# Reading the interface of a minibinder against an Rrf2 family regulator

The target is an Rrf2 family transcriptional regulator from Pseudanabaena, possibly a single domain of it.

Target sequence: MELSCKVDYACIALLELATRHKLGKPTSVSEIAISQHIPIRYLDQVMAMLRRSGLIKSQRGAKGGYHLAREPWQIKLTDVVAALDGEPIQEQQNPESLTAEKAAVIDMWEIAKVASFDILHKHTLEDLLRKCEVKRQADVMFYI

The 74-residue starting binder: SEDEEIERRADEVERALEAFGRDSSYARFLLRMFRRFRRRRRAHGGSSEPSRRDMRAYLELLRRYIEEERAERQ

This is the structural model for those sequences.
């Protein structure tokens, strides 16, 4: 649940950066937080994780911010998932100390999670951008 | 046996993920998850039919990823 929320924010933030990528203009955390109505404290955490993973870079100065480290077609959505992965506290320890109930639940959620990643593996940030363009341009066909 | 074949396939999957892991953080992520799953399986009755079913499902998901990743690198 918590990881799912951070992945959502990460994808939205990456889309904001991708939109400005062709302009060569960095984007501040404040700009994204205001534009997308994301709590700035969560967004700061997400941006730090994305930078640590190498998906974004920071730029210094008064007009500083973040920009993509790679082209949108080079960023798979599973790269975003991997960047935001935190090891569960429960599994940092010996698996043999887990109760049968905890082990069964973890197994079930893990299989379901990997199945969902199969879809994300086939898509890039560029694909997500195209979906945004289609949604914005739904009425253009009507007037042409 | 079924269990021996499952373990051989699991070992093959880990080797493929290790190879991809040299330049894919996602492959390393999958490898960590799968290794933890195998440890839990060994600790909690890996020879049962429900456990075999879960392992076969997991192996099929990882097989699809591996085949797609190989195709992309060609």
């Amino acid at each position: 649940m918590e990881l799912s929320c951070k992945v959502d924010y990460a994808c939205i933030a990456l889309l904001e950066l991708a939109t400005r990528h062709k302009l060569g203009k960095p984007t501040s955390v404040s700009e994204i937080a205001i534009s997308q109505h994301i709590p700035i404290r969560y967004l700061d955490q997400v941006m730090a994780m994305l930078r640590r993973s190498g998906l974004i870079k920071s730029q210094r100065g008064a007009k500083g911010g973040y920009h993509l480290a790679r082209e949108p077609w080079q960023i798979k959505l599973t790269d975003v998932v991997a960047a935001l992965d935190g090891e569960p506290i429960q599994e940092q320890q010996n698996p043999e100390s887990l109760t049968a109930e905890k082990a069964a639940v973890i197994d079930m959620w893990e299989i379901a999670k990997v199945a969902s990643f199969d879809i994300l593996h086939k898509h890039t940030l560029e694909d997500l951008l195209r979906k945004c363009e289609v949604k914005r341009q739904a009425d253009v066909m009507f007037y042409i | 046996s079924e269990d021996e074949e499952i373990e051989r396939r699991a070992d093959e999957v880990e080797r493929a993920l290790e190879a991809f892991g040299r330049d894919s953080s996602y492959a390393r992520f999958l490898l960590r998850m799968f290794r933890r799953f195998r440890r839990r399986r060994r600790a909690h009755g890996g020879s049962s039919e429900p456990s075999r079913r879960d392992m076969r499902a997991y192996l099929e998901l990882l097989r699809r990823y591996i085949e797609e990743e190989r195709a992309e690198r060609q």

The binder rests its second and third helices on the target. From helix 2, Tyr26, Phe29, Leu30, Met33 and Phe37 lie across a surface that includes the target's Val81, Ile111, Val114 and Phe117, while Arg32, Arg36 and Arg40 pair with target carboxylates. Helix 3 adds packing through Tyr58, Leu61 and Tyr65, and its glutamates reach the target's Lys76 and Lys122.

All structures and effects on binding here are computed predictions, not measurements. Each variant is compared with the reference, the best design so far. Residues belong to the binder unless assigned to the target.

## A43L, L61I and E69V

What happens with three branched, nonpolar replacements? The variant ranks lower. Leu43 and Ile61 keep their predecessors' contacts, and Ile61 also meets the target's Asp118, but uncharged Val69 gives up the salt bridge to target Lys76. Hydrogen bonds from His44 and Tyr58 also disappear, so the cause may be shared.

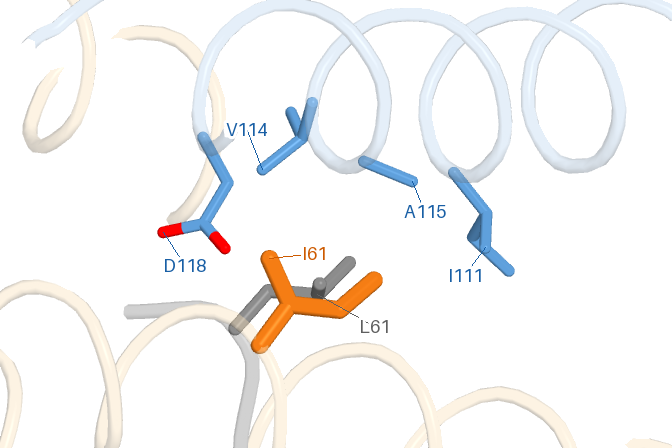
L61I beside target Val114, Ala115 and Asp118, with the old side chain gray, the new one orange and target residues blue. Dashes in these pictures mark polar contacts in a single prediction; the discussion ignores those that don't recur across predictions.

## R36K, E69S and E72Y

How do changes to three charged residues fare? They rank lower. Lys36 hydrogen-bonds to the backbone of target Glu91, replacing arginine's salt bridge, and neither Ser69 nor Tyr72 pairs with target Lys76. A new bridge from Arg39 to target Glu96 apparently cannot compensate.

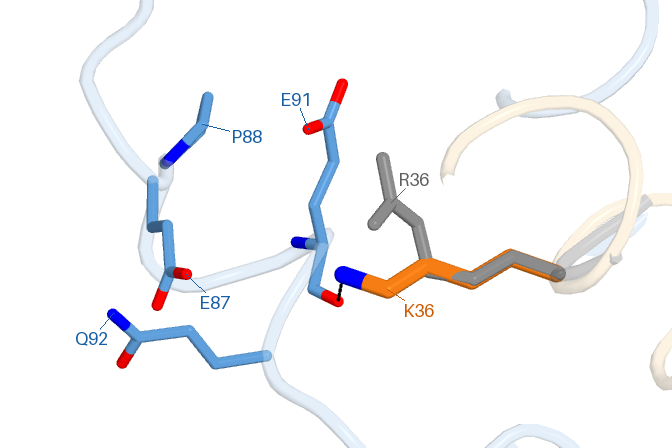
R36K near target Pro88 and Glu91.

## R40K, L62N and E68D

What of two charge-preserving replacements and a polar one? This variant ranks far lower and has no reliably predicted placement. In the reference, Arg40 bridges the target's Asp107 and Glu110, and Glu68 reaches its Lys122, whereas Leu62 is marginal. Shorter side chains may miss those partners despite matching charges.

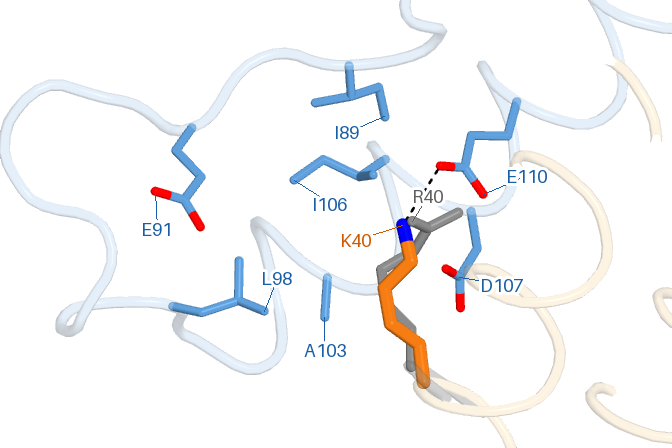
R40K among target Leu98, Ile106, Asp107 and Glu110.

## F29Y, F37R and Y58P

What follows from changing three aromatics? The ranking falls steeply. Tyr29 gains a hydrogen bond to target Asp85, and Arg37 bridges target Asp107 and Glu110. Pro58, however, loses tyrosine's hold on target Glu110, Ile111 and Val114. Proline also disrupts helices, which may outweigh the polar gains.

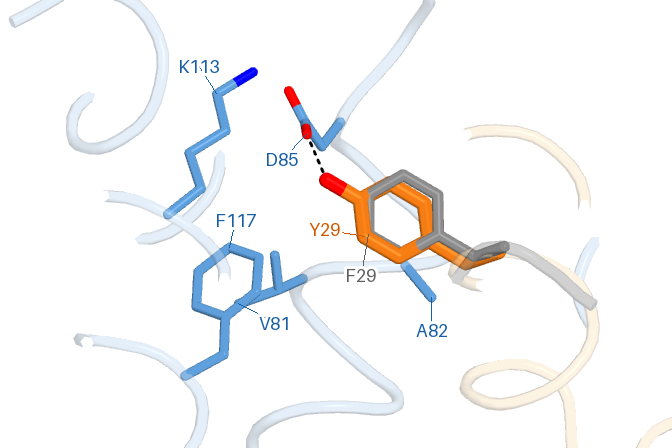
F29Y beside target Ala82, Asp85 and Phe117.

## R36W, D54L and E72N

Where does removing three charges leave the design? It ranks lower. Trp36 packs against the target's Pro88, Gln93 and Pro95, and Leu54 adds its Met108, but the bridges to target Glu91 and Lys76 from positions 36 and 72 vanish. Extra packing seems a poor exchange for them.

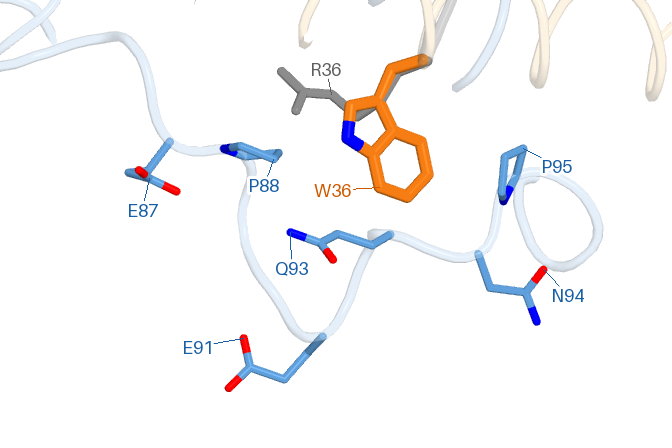
R36W near target Pro88, Glu91, Gln93 and Pro95.

## M33I, H44N and L61H

How does this combination compare? It ranks far lower, leaving the binder's position uncertain. Met33 originally lies against target Glu110, and His44 bonds to the backbone of target Pro95. Leu61 covers target Val114 and Ala115, a nonpolar spot that may suit histidine poorly, though no replacement is isolated.

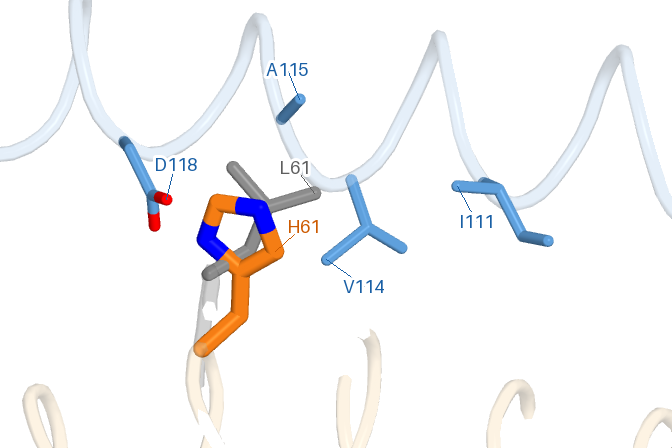
L61H beside target Val114 and Ala115.

## L30M, Y58H and E69Q

What do three moderate changes bring? The result is a much lower rank. Met30 extends to target Phe117, but Gln69 loses the bridge to target Lys76. His58 retains target Val114 while letting go of Glu110 and Ile111, suggesting that the smaller, more polar ring covers too little.

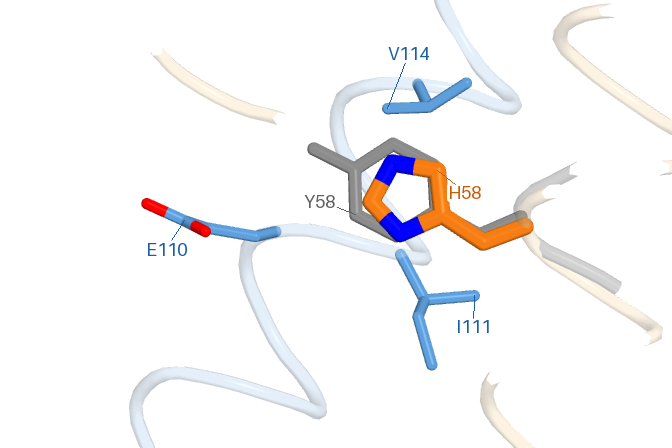
Y58H beside target Glu110, Ile111 and Val114.

## R36K, R40M and Y58R

What if arginine leaves two positions and enters another? The variant ranks far lower, with no dependable complex to inspect. Methionine cannot reproduce Arg40's salt bridges, and Arg58 would put charge where tyrosine covers target Ile111 and Val114. Either could contribute, as could shortening Arg36.

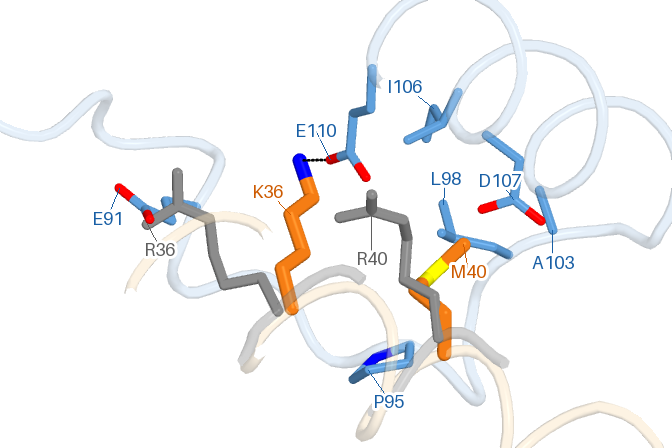
R40M and R36K near target Glu91, Asp107 and Glu110.

## F29M

How does methionine alone compare with phenylalanine? It ranks higher and becomes the reference. Met29 keeps the target's Val81, Asp85 and Phe117 and adds its Ala82. Meanwhile, Tyr26 reaches target His121 and Met33 reaches target Phe117. A flexible chain probably lets this region settle more closely than a rigid ring does.

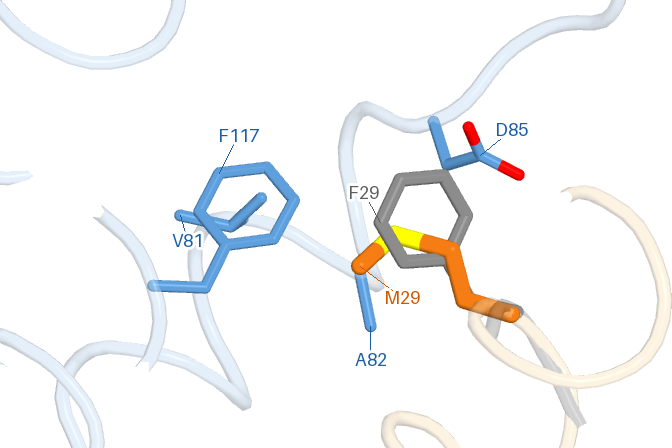
F29M among target Val81, Ala82, Asp85 and Phe117.

## Y26F

Does the hydroxyl at position 26 matter? The ranking is about level without it. Phe26 still packs against target Thr78 and Phe117, although it loses His121. The ring appears to do most of the work, and the reference keeps tyrosine.

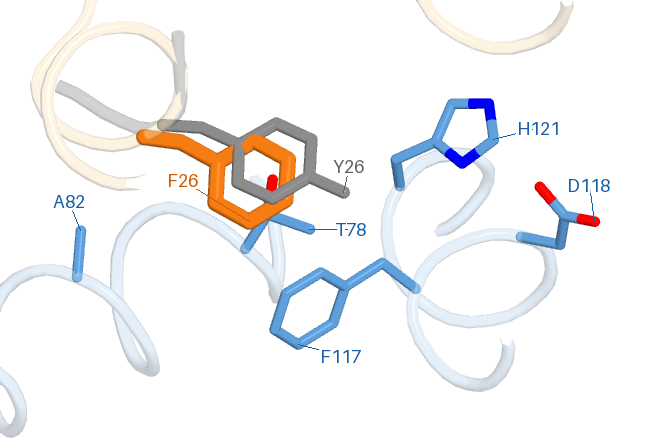
Y26F near target Thr78, Phe117 and His121.

## H44F

What does a nonpolar ring do here? The rank is essentially unchanged. Phe44 trades histidine's hydrogen bond to the target's Pro95 backbone for packing on its Thr99 and Ala100, retaining Leu98 and Ala103. Gains and losses seem to cancel, and the replacement is not kept at this point.

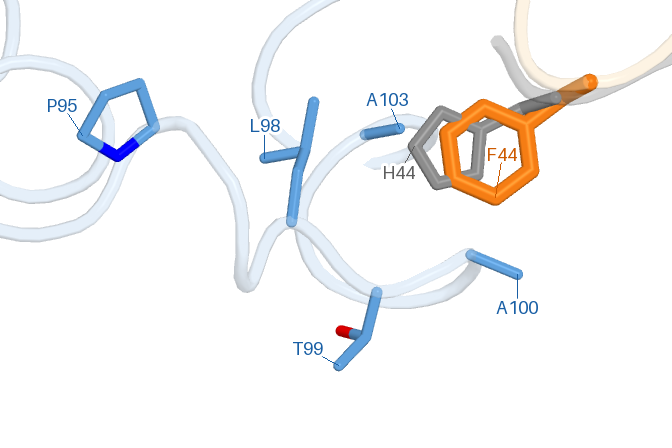
H44F beside target Pro95, Leu98, Thr99, Ala100 and Ala103.

## S25R, H44F and D54S

And with two more replacements alongside it? This variant ranks higher, and all three enter the reference. Arg25 packs against target Ser53 and Ala82, which serine scarcely approaches. Ser54 loses packing on target Ile111 but removes a negative charge near target Asp107. Phe44 packs as it does alone, so the gain probably involves added reach at 25, relieved repulsion at 54, or both.

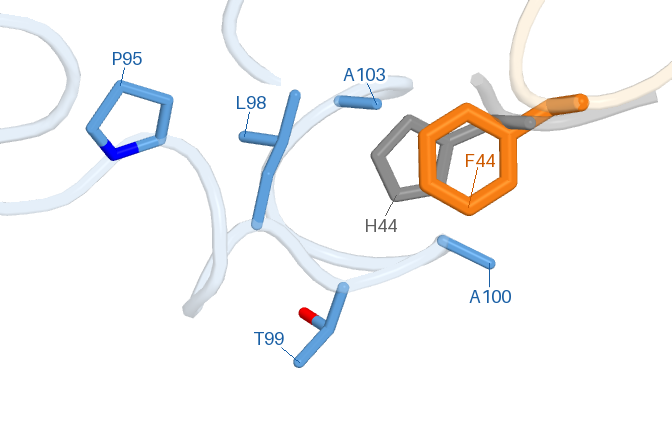
H44F, in the combined variant, near target Leu98, Thr99, Ala100 and Ala103.

## Y26V, R40Y and F44L

How do these three fare against the new reference? They rank far lower. Val26 and Leu44 each keep part of the old packing. Tyr40 still touches target Leu98 and Ile106 but forfeits salt bridges to Glu91, Asp107 and Glu110. Leaving that acidic cluster without Arg40 is the likeliest cost.

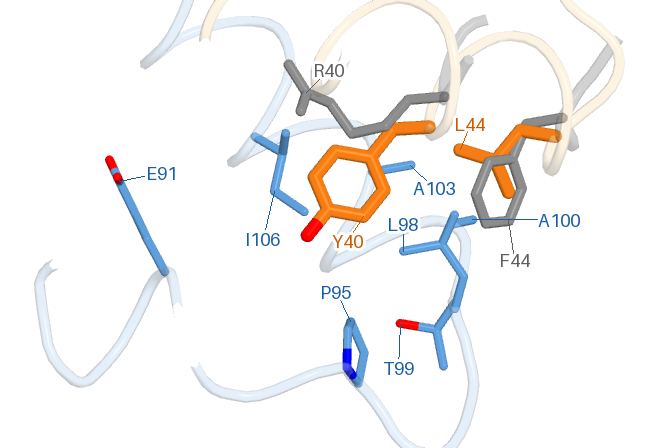
R40Y and F44L near target Glu91, Leu98, Ala103 and Ile106.

## R32H, F44I and Y65L

What comes of three smaller side chains? The design ranks lower. His32 loses the bridge to target Asp85, Ile44 retains only target Ala100, and Leu65 shifts from target His121 to Phe117. Reduced reach may explain the drop.

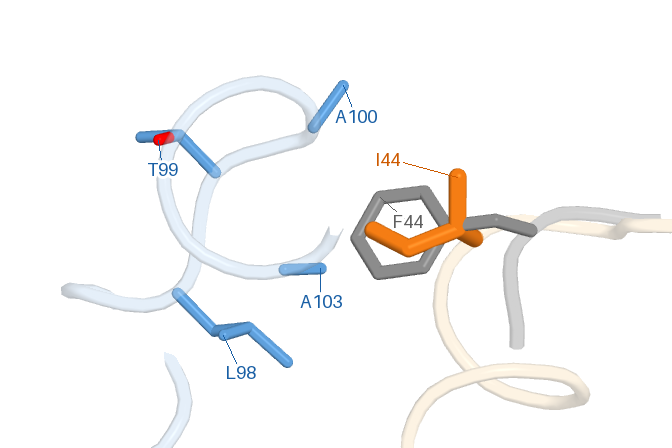
F44I beside target Leu98, Thr99, Ala100 and Ala103.

## M29L, R36Y and R40W

What about leucine at 29 and aromatics for two arginines? The ranking drops sharply, and no trustworthy binding arrangement emerges. Neither ring can supply the positive charge that Arg36 and Arg40 offer the target's Glu91, Asp107 and Glu110. Leucine's own effect cannot be separated.

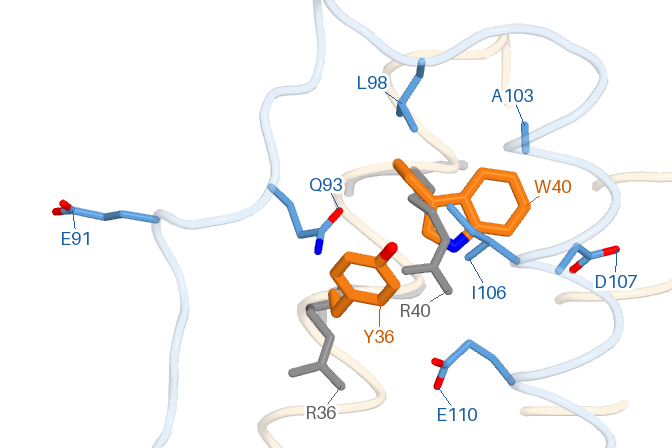
R40W and R36Y near target Glu91, Asp107 and Glu110.

## F44L, S54I and E68L

How does an aliphatic trio compare? It ranks lower. Leu44 holds only target Leu98, and Ile54, like serine, just grazes target Ile111. Leu68 escapes repulsion from target Asp118 and meets Phe117, but surrenders the bridge to Lys122. The losses appear to dominate.

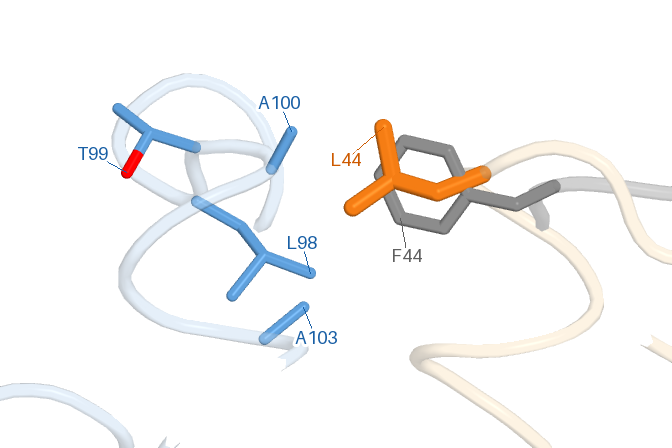
F44L near target Leu98, Thr99, Ala100 and Ala103.

## Y26F, M33F and E69Q

What do two phenylalanines and a glutamine bring? The rank is lower. Phe33 keeps target Glu110 but loses Phe117, while Gln69 loses glutamate's hydrogen bond to target His121. Phe26 also leaves that histidine, but since Y26F alone makes little difference on an earlier reference, the other two are likelier causes.

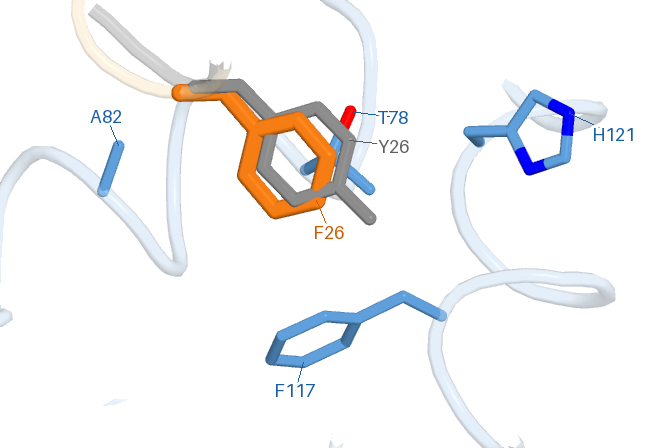
Y26F beside target Thr78, Ala82, Phe117 and His121.

## Y26M, F44L and E72D

What if two rings go and an acid shortens? The variant ranks lower. Asp72 preserves the bridge to target Lys76, but Met26 loses target His121 and Leu44 again touches only target Leu98. Thinner packing may be responsible, along with Glu68 losing its bridge to target Lys122.

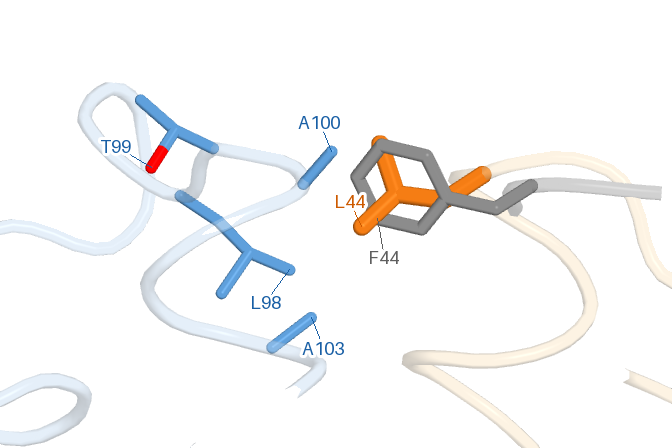
F44L with target Leu98, Thr99, Ala100 and Ala103.

## A19E

Does a new charge on helix 1 register? The ranking stays about the same. Neither alanine nor glutamate makes lasting contact with the target, and the reference keeps alanine.

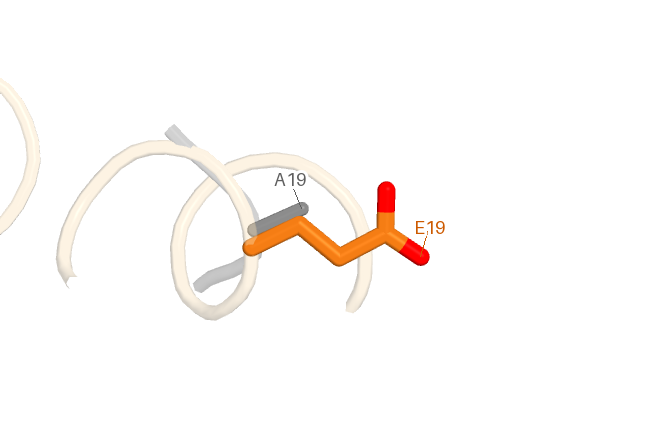
A19E, with no target residue close enough to draw.

## The best design and what the target wants

The best design carries S25R, F29M, H44F and D54S. It ranks far higher than the start, with a confidently predicted interface.

Final sequence: SEDEEIERRADEVERALEAFGRDSRYARMLLRMFRRFRRRRRAFGGSSEPSRRSMRAYLELLRRYIEEERAERQ

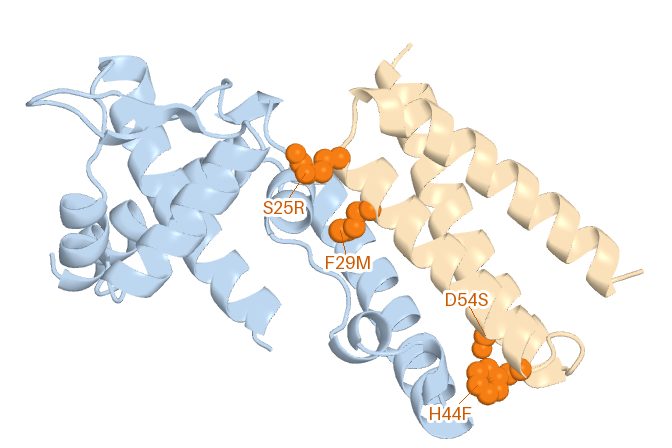
The final complex, with the target pale blue, the binder pale orange and side chains that differ from the start as orange spheres.

The predictions favor nonpolar packing edged by matched charges. Flexible Met29, the only replacement that helps alone, fits the target's Val81, Ala82 and Phe117. Position 26 accepts tyrosine or phenylalanine, while Leu30, Met33, Phe37, Tyr58 and Leu61 cover the target helix running from Asp107 to Phe117. At 44, phenylalanine spans the target's Leu98 to Ala103 better than leucine or isoleucine, though alone it only matches histidine.

Around this core, the predictions favor arginines at 32, 36 and especially 40, facing the target's Asp85, Glu91, Asp107 and Glu110, and acids at 68 and 72 facing its Lys122 and Lys76. Arg25 and neutral Ser54 are favored as part of a combination.

Above all, they argue against replacing Arg40 or Tyr58: every variant that does so ranks far lower, though always with other changes present. They also discourage trading salt bridges for nonpolar bulk, or placing proline and polar side chains over the target's Ile111 and Val114.